The starting design is a 78-residue helical minibinder, modelled against a nucleotidyltransferase domain-containing protein from Heliorestis. Everything said here about structure and binding comes from computational prediction rather than measurement.

Target: MADSFEIKKQKPQIEKIAQKYNLQLLILIGSYGQAHFRPGISDIDLAFLSDKRITPEQQLQLIVDLALLFQSDKIDLINLQISSGLMKFEVVTKGRLLYEKEQGDFYRYSLYAQRYYYDTKKFRDQRKAYLQSRLEG

Starting binder: MSEEEKKRAVENRGRIILGVARRFFRKNREDATEEIEELERKFEEIAAKGLALEESYEAQDREFDKFLAKMKRKREAQ

Modelled complex:
Amino acid sequence: MADSFEIKKQKPQIEKIAQKYNLQLLILIGSYGQAHFRPGISDIDLAFLSDKRITPEQQLQLIVDLALLFQSDKIDLINLQISSGLMKFEVVTKGRLLYEKEQGDFYRYSLYAQRYYYDTKKFRDQRKAYLQSRLEG
Amino acid sequence: MSEEEKKRAVENRGRIILGVARRFFRKNREDATEEIEELERKFEEIAAKGLALEESYEAQDREFDKFLAKMKRKREAQ
């Protein structure tokens, strides 16, 4: 997916922020940089992954840095480390990569998140079928 | 950059920081205390005034850092 002109201009500062917080991934979700995005009204949804646990204070600091970069206080930030399997899946299938620490990190995480989601879906479907058969009996 | 543009930029920076803090505290309401609410109110005053004209982005950052450090000390004392 091609980055918007604004996102491309913002890449150096995005890298600086990601390095400051030791991020592995930063991923944009939703409409920012696209035609239907409404400045000042639309939320800017971001997801991040880091090796270390980020404290609430560090997360607020990260949100402030991102808000100043995007010139919007409507930042929603998702920590992929603690998010649900469904959220991980949504982020990697619908998100746009802003930063990866090492080349290929997003691709490898995307494979992990999608495989995890589909593997657990199989168990969820098997459990659903099992429970359904027990209720009918 | 003109002096009016610089002033608007400082005021806008403060507005963004304040908005982020308000959203953050809203989402973490159950951890709020009188001390944290007082600090939020103080930060609101600074950000809303845009700091004095002789203040800079660095001054705004220092005040925000003091606030975060106090939040961390409060949380760790629990």

The binder lays its first and third helices against a target helix running from Pro56 to Leu68. Binder Ile16, Ile17, Val20, Phe24, Phe64 and Leu68 cover its nonpolar face. Around the edges, binder Asn12 hydrogen-bonds to target Gln71, Arg23 and Lys27 form salt bridges with target Asp76, and Arg75 forms one with target Glu57. Each step mutates the incumbent, meaning the best design so far.

Step 1 makes V20D and F67Q, and predicted engagement of the target drops sharply. The variant has no reliable binding pose. Binder Val20 had rested on target Ile63, Val64 and Asp73, while Phe67 only grazed target Leu60. A carboxylate between nonpolar side chains and another aspartate is a likely problem, though the two mutations aren't separated.

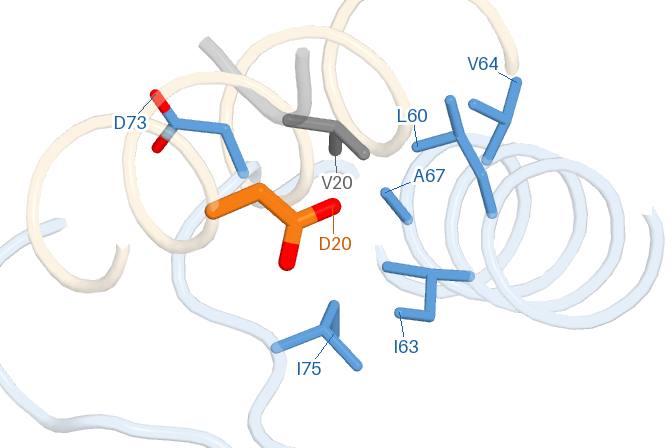
V20D on the earlier pose near target Ile63, Val64 and Asp73, with the old side chain gray, the new one orange and target residues blue. Only one of the repeated predictions is pictured each time, with dashes for its possible hydrogen bonds; the text follows the consensus of the predictions, so the two can differ.

Step 2 combines V20A, K27R and D65L. Predicted binding is better than the incumbent's, so all three carry forward. The smaller Ala20 only brushes target Ile63, Ala67 and Asp73, Arg27 keeps the bridge to target Asp76, and Leu65 has no steady contact where Asp65 grazed target Gln61.

The pose also shifts. Binder Ile17 gains target Val64, Phe24 gains Gln59 and Phe25 gains Leu60, while binder Arg23 eases away from the like charge of target Lys74. On the third helix, Phe64 loses target Val64 and Lys72 loses Glu57. The first helix may be seated better, but no single mutation can take the credit.

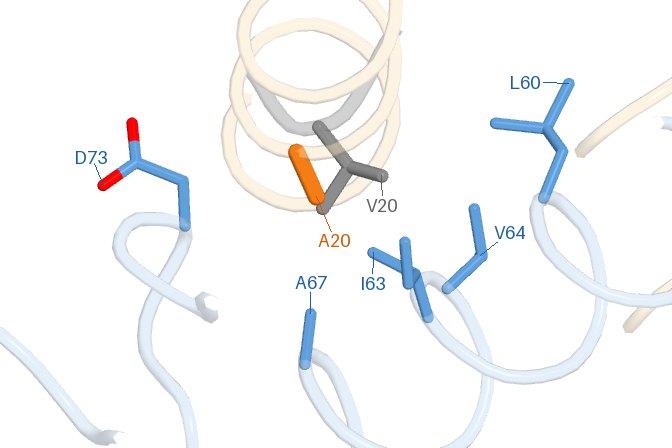
V20A beside target Ile63, Val64, Ala67 and Asp73.

Step 3 tries I17K, L39V and F64S. This form is predicted to perform far worse, with no dependable placement on the target. Binder Ile17 had lain against target Val64 and Leu68, a poor setting for a charge, and Leu39, on the second helix, against Glu57 and Leu60. Phe64 has no steady target contact in the incumbent, but replacing it with serine could loosen the binder's own packing.

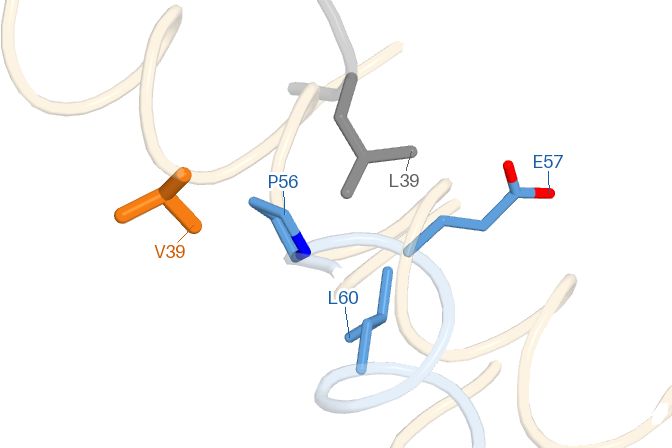
L39V on the earlier pose, with target Pro56, Glu57 and Leu60.

Step 4 brings in R15G, F25E and E35V, and modelled engagement falls steeply. No convincing complex emerges. In the incumbent, binder Arg15 skims target Asp73, Phe25 covers Leu60 and Glu35 leans on Pro56. Glutamate is a poor partner for leucine, and glycine tends to destabilize helices, so either could contribute.

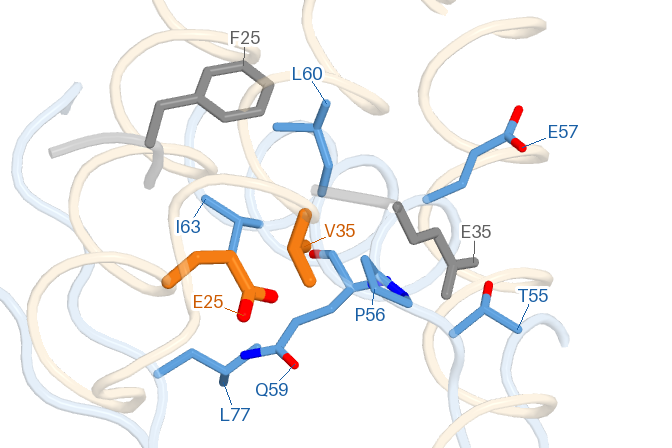
E35V and F25E on the earlier pose, near target Pro56, Glu57 and Leu60.

Step 5 is A20H, Y57L and F64Y. Binding is predicted to be much worse than the incumbent's, and the pose becomes uncertain. Histidine may be too bulky or polar for the spot where Ala20 faced target Ile63, Ala67 and Asp73. Binder Tyr57 and Phe64 had no steady target contacts, so any effect from them may come through the fold.

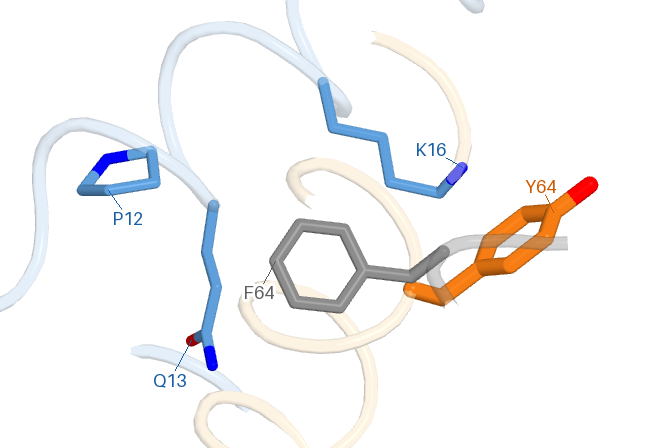
F64Y on the earlier pose, with target Pro12, Gln13 and Lys16.

Step 6 makes I16M alone, and this form performs worse than the incumbent in the prediction. Binder Ile16 sat against target Ala67, Leu68 and Gln71, whereas methionine touches Gln71 and Ser72. The longer, flexible side chain seems to trade the nonpolar end of the target helix for the polar loop beyond it.

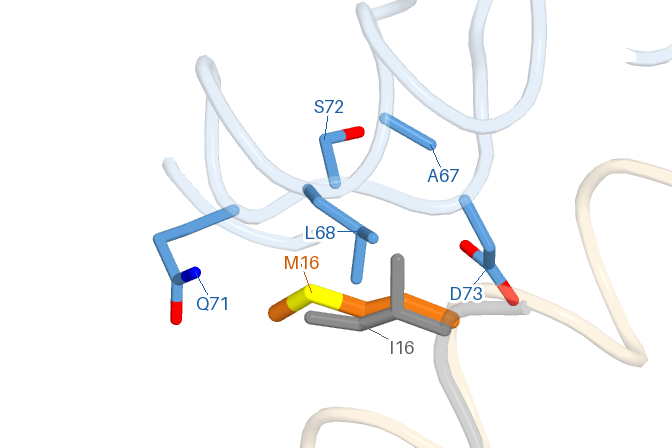
I16M among target Ala67, Leu68, Gln71 and Ser72.

Step 7 applies R23K, F25M and L39N. Predicted engagement weakens greatly, leaving no trustworthy pose. Binder Arg23 had bridged target Asp43 and Asp76 while lying along Lys74, and lysine keeps the charge without arginine's broad hydrogen-bonding head. Phe25 and Leu39 had both touched target Leu60, so that patch may suffer too.

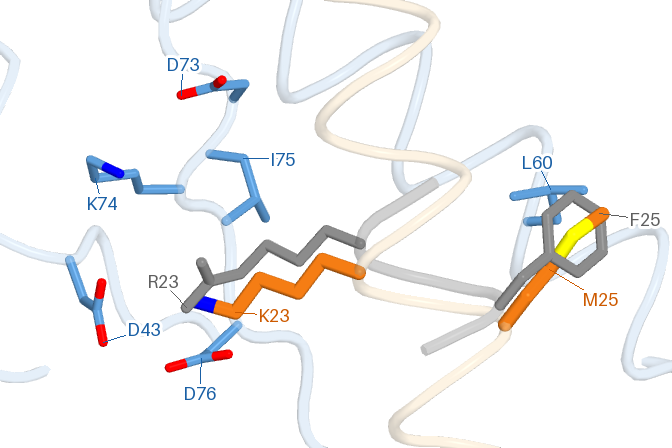
R23K and F25M, with target Asp43, Leu60, Lys74 and Asp76.

Step 8 pairs I36V with L39K. Computed binding is far below the incumbent's, with no settled pose. Both sit on the second helix, where Ile36 met target Pro56 and Leu39 met Glu57 and Leu60. Lysine could in principle pair with Glu57, but losing nonpolar bulk here may cost more, at the interface or within the binder.

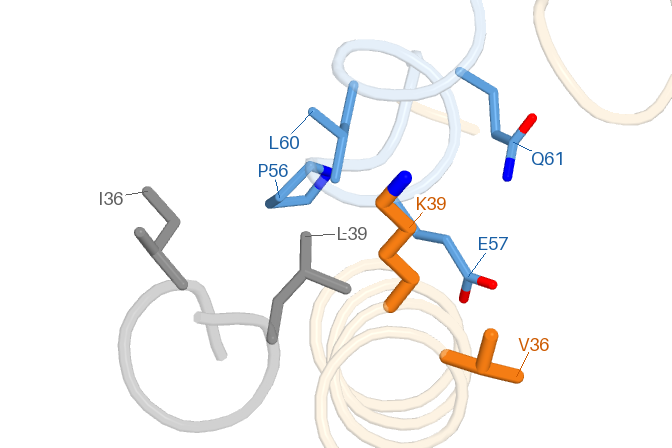
L39K and I36V on the earlier pose, near target Pro56, Glu57 and Leu60.

Step 9 introduces A20L, R23M and F25N. The variant is predicted to fare much worse and cannot be placed reliably. Methionine cannot make Arg23's salt bridges to target Asp43 and Asp76, asparagine offers target Leu60 little of Phe25's nonpolar surface, and leucine may crowd Ala20's spot by target Ile63. Their separate effects are unknown.

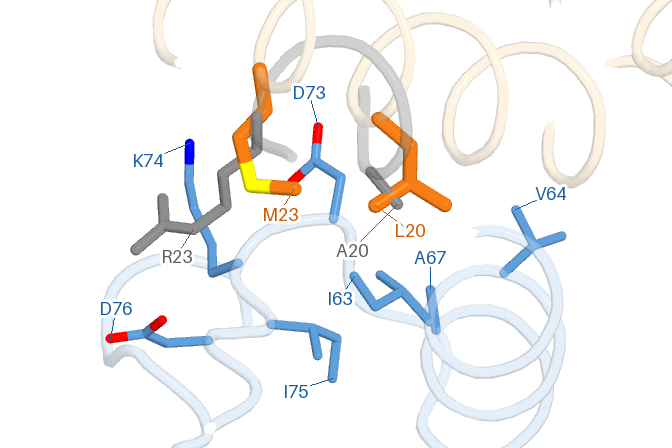
A20L and R23M, with target Ile63, Ala67, Lys74 and Asp76.

Step 10 makes I16L, and predicted engagement is essentially unchanged, so Ile16 stays. Leucine gives up target Ala67, keeps Leu68 and Gln71, and adds Ser72 and Asp73. Binder Arg23 also comes near the like charge of target Lys74. Methionine and leucine both lose Ala67, but only leucine holds on to target Leu68, which suggests that this is the more valuable contact.

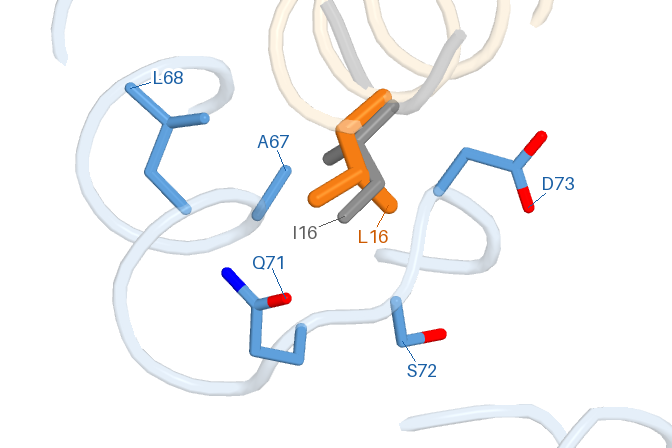
I16L among target Ala67, Leu68, Gln71, Ser72 and Asp73.

Step 11 combines I16W, G19Y and A20D. Binding is expected to be far worse than the incumbent's, and no credible pose is found. Large rings replace Ile16, which lay on target Ala67, Leu68 and Gln71, and Gly19, which just reached target Asp73. Crowding is plausible, as is repulsion between the new Asp20 and that same aspartate.

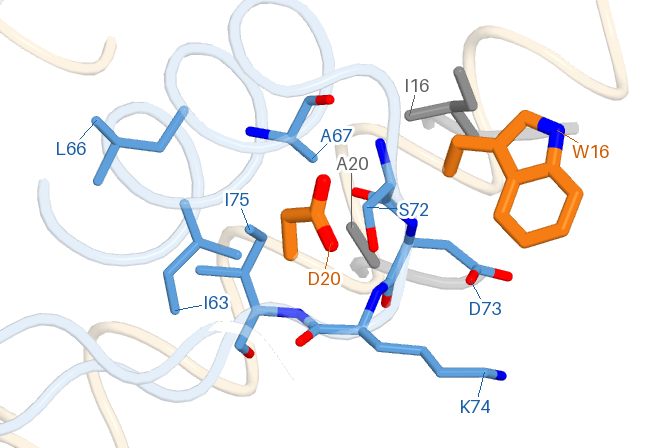
I16W and A20D on the earlier pose, near target Ile63, Ala67 and Asp73.

Step 12 tries I17D and E63L. This form performs far worse in the model, without a well-defined complex. Binder Glu63 had no steady target contact, while Ile17 covered target Val64 and Leu68. Burying aspartate there would be costly, which fits the lysine variant in step 3, though neither charge is tested alone.

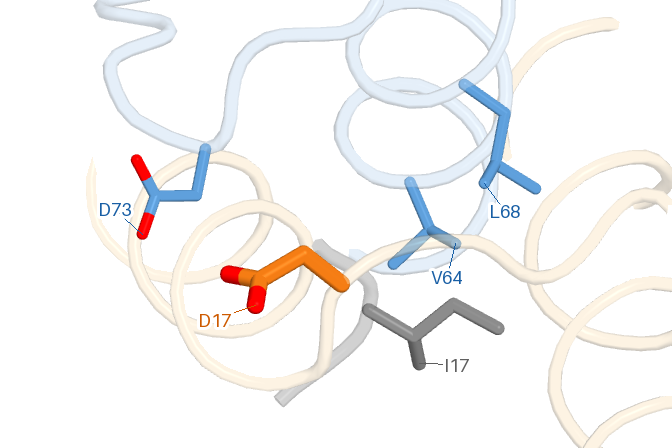
I17D on the earlier pose, with target Val64, Leu68 and Asp73.

Step 13 makes E63A by itself. Predicted engagement rises sharply, and this becomes the incumbent. Neither glutamate nor alanine at this third-helix position steadily touches the target. However, the neighbouring binder Phe64 regains target Gln61 and Val64, while binder Leu39 leaves Leu60 and Arg23 approaches target Lys74. Alanine favors helices and may help seat this one, but the contacts don't fully explain so large a gain.

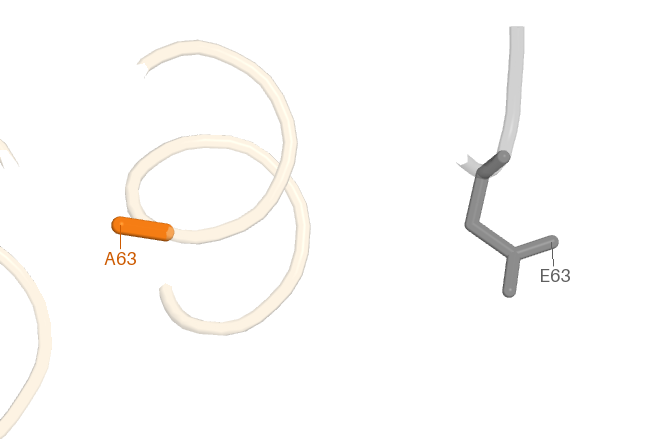
E63A, with the old binder laid onto the new pose and no target residue close enough to draw.

Step 14 pairs F25Y with K72R. Modelled binding is better than the incumbent's, and both are kept. Tyr25 covers target Leu60 as phenylalanine did, and Arg72 lies against target Glu57, where lysine had no steady contact. Binder Arg23 also moves clear of the charge on target Lys74. Keeping the ring while adding a contact at the acidic edge may account for the gain.

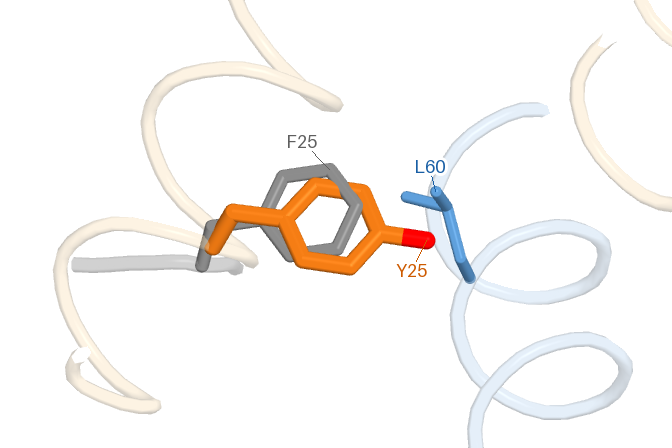
F25Y next to target Leu60.

Step 15 makes F24Y and R72K. The predicted performance is on a par with the incumbent, which stays. Binder Phe24 touched target Pro56, Gln59, Leu60 and Ile63. Tyrosine retains Leu60 and Ile63 and hydrogen-bonds to the Pro56 backbone, apparently a fair exchange. Lys72 now touches target Glu57 too, so that contact doesn't require arginine.

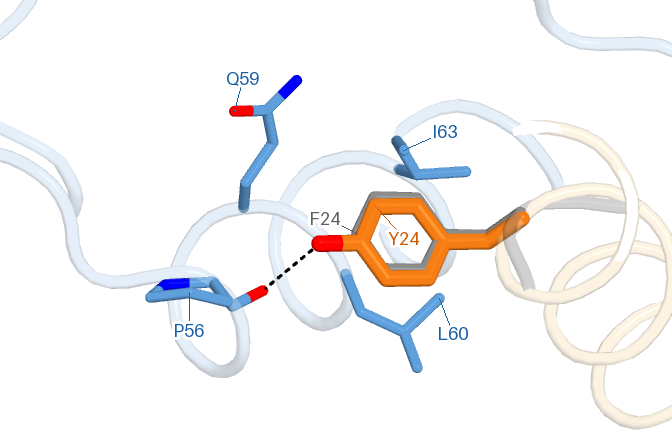
F24Y with target Pro56, Gln59, Leu60 and Ile63.

Step 16 makes A20V, and computed engagement holds about level, so Ala20 stays. Valine sits firmly on target Ile63, Val64 and Asp73, which alanine only grazed. Binder Ile16 gains target Asp73, but binder Ala21 loses Leu60. Either small nonpolar residue seems to fit, which also cautions against crediting step 2 to V20A.

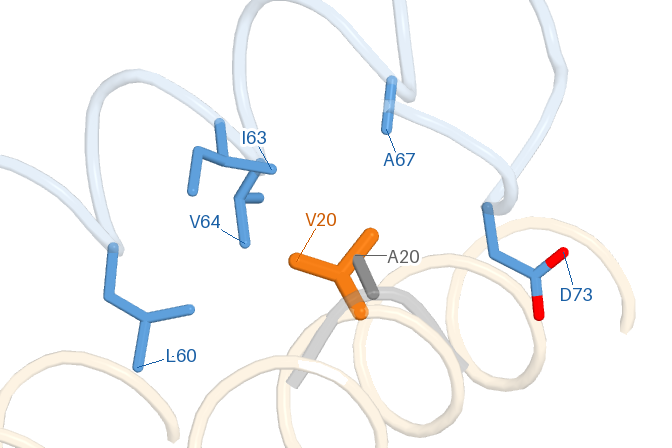
A20V with target Leu60, Ile63, Val64 and Asp73.

The best design overall is the one from step 14, carrying V20A, F25Y, K27R, E63A, D65L and K72R. It has a confidently modelled interface and is predicted to bind far better than the start.

Final binder: MSEEEKKRAVENRGRIILGAARRFYRRNREDATEEIEELERKFEEIAAKGLALEESYEAQDRAFLKFLAKMRRKREAQ

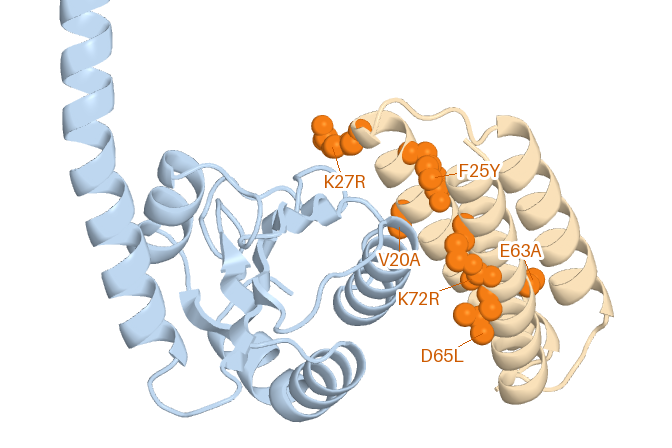
The final complex, with the target pale blue, the binder pale orange and side chains that differ from the start as orange spheres.

The predictions favor nonpolar cover along the target's Leu60, Ile63, Val64 and Leu68. That means isoleucine or leucine at binder position 16, isoleucine at 17, alanine or valine at 20, and phenylalanine or tyrosine at 24 and 25, with Phe64 and Leu68 contributing from the third helix. They also favor positive residues at the acidic edges: binder Arg23 for target Asp43 and Asp76, Arg27 for Asp76, and Arg75 with arginine or lysine at 72 for Glu57. Binder Asn12 keeps its hydrogen bond to target Gln71, and alanine is strongly preferred over glutamate at binder position 63, despite making no steady contact.

On the same predictions, avoid methionine at binder position 16. Be wary of charges at 17, 20 or 25, bulky residues at 16, 19 or 20, and replacing Arg23 or Leu39, although those warnings all come from combined mutations and are less certain individually.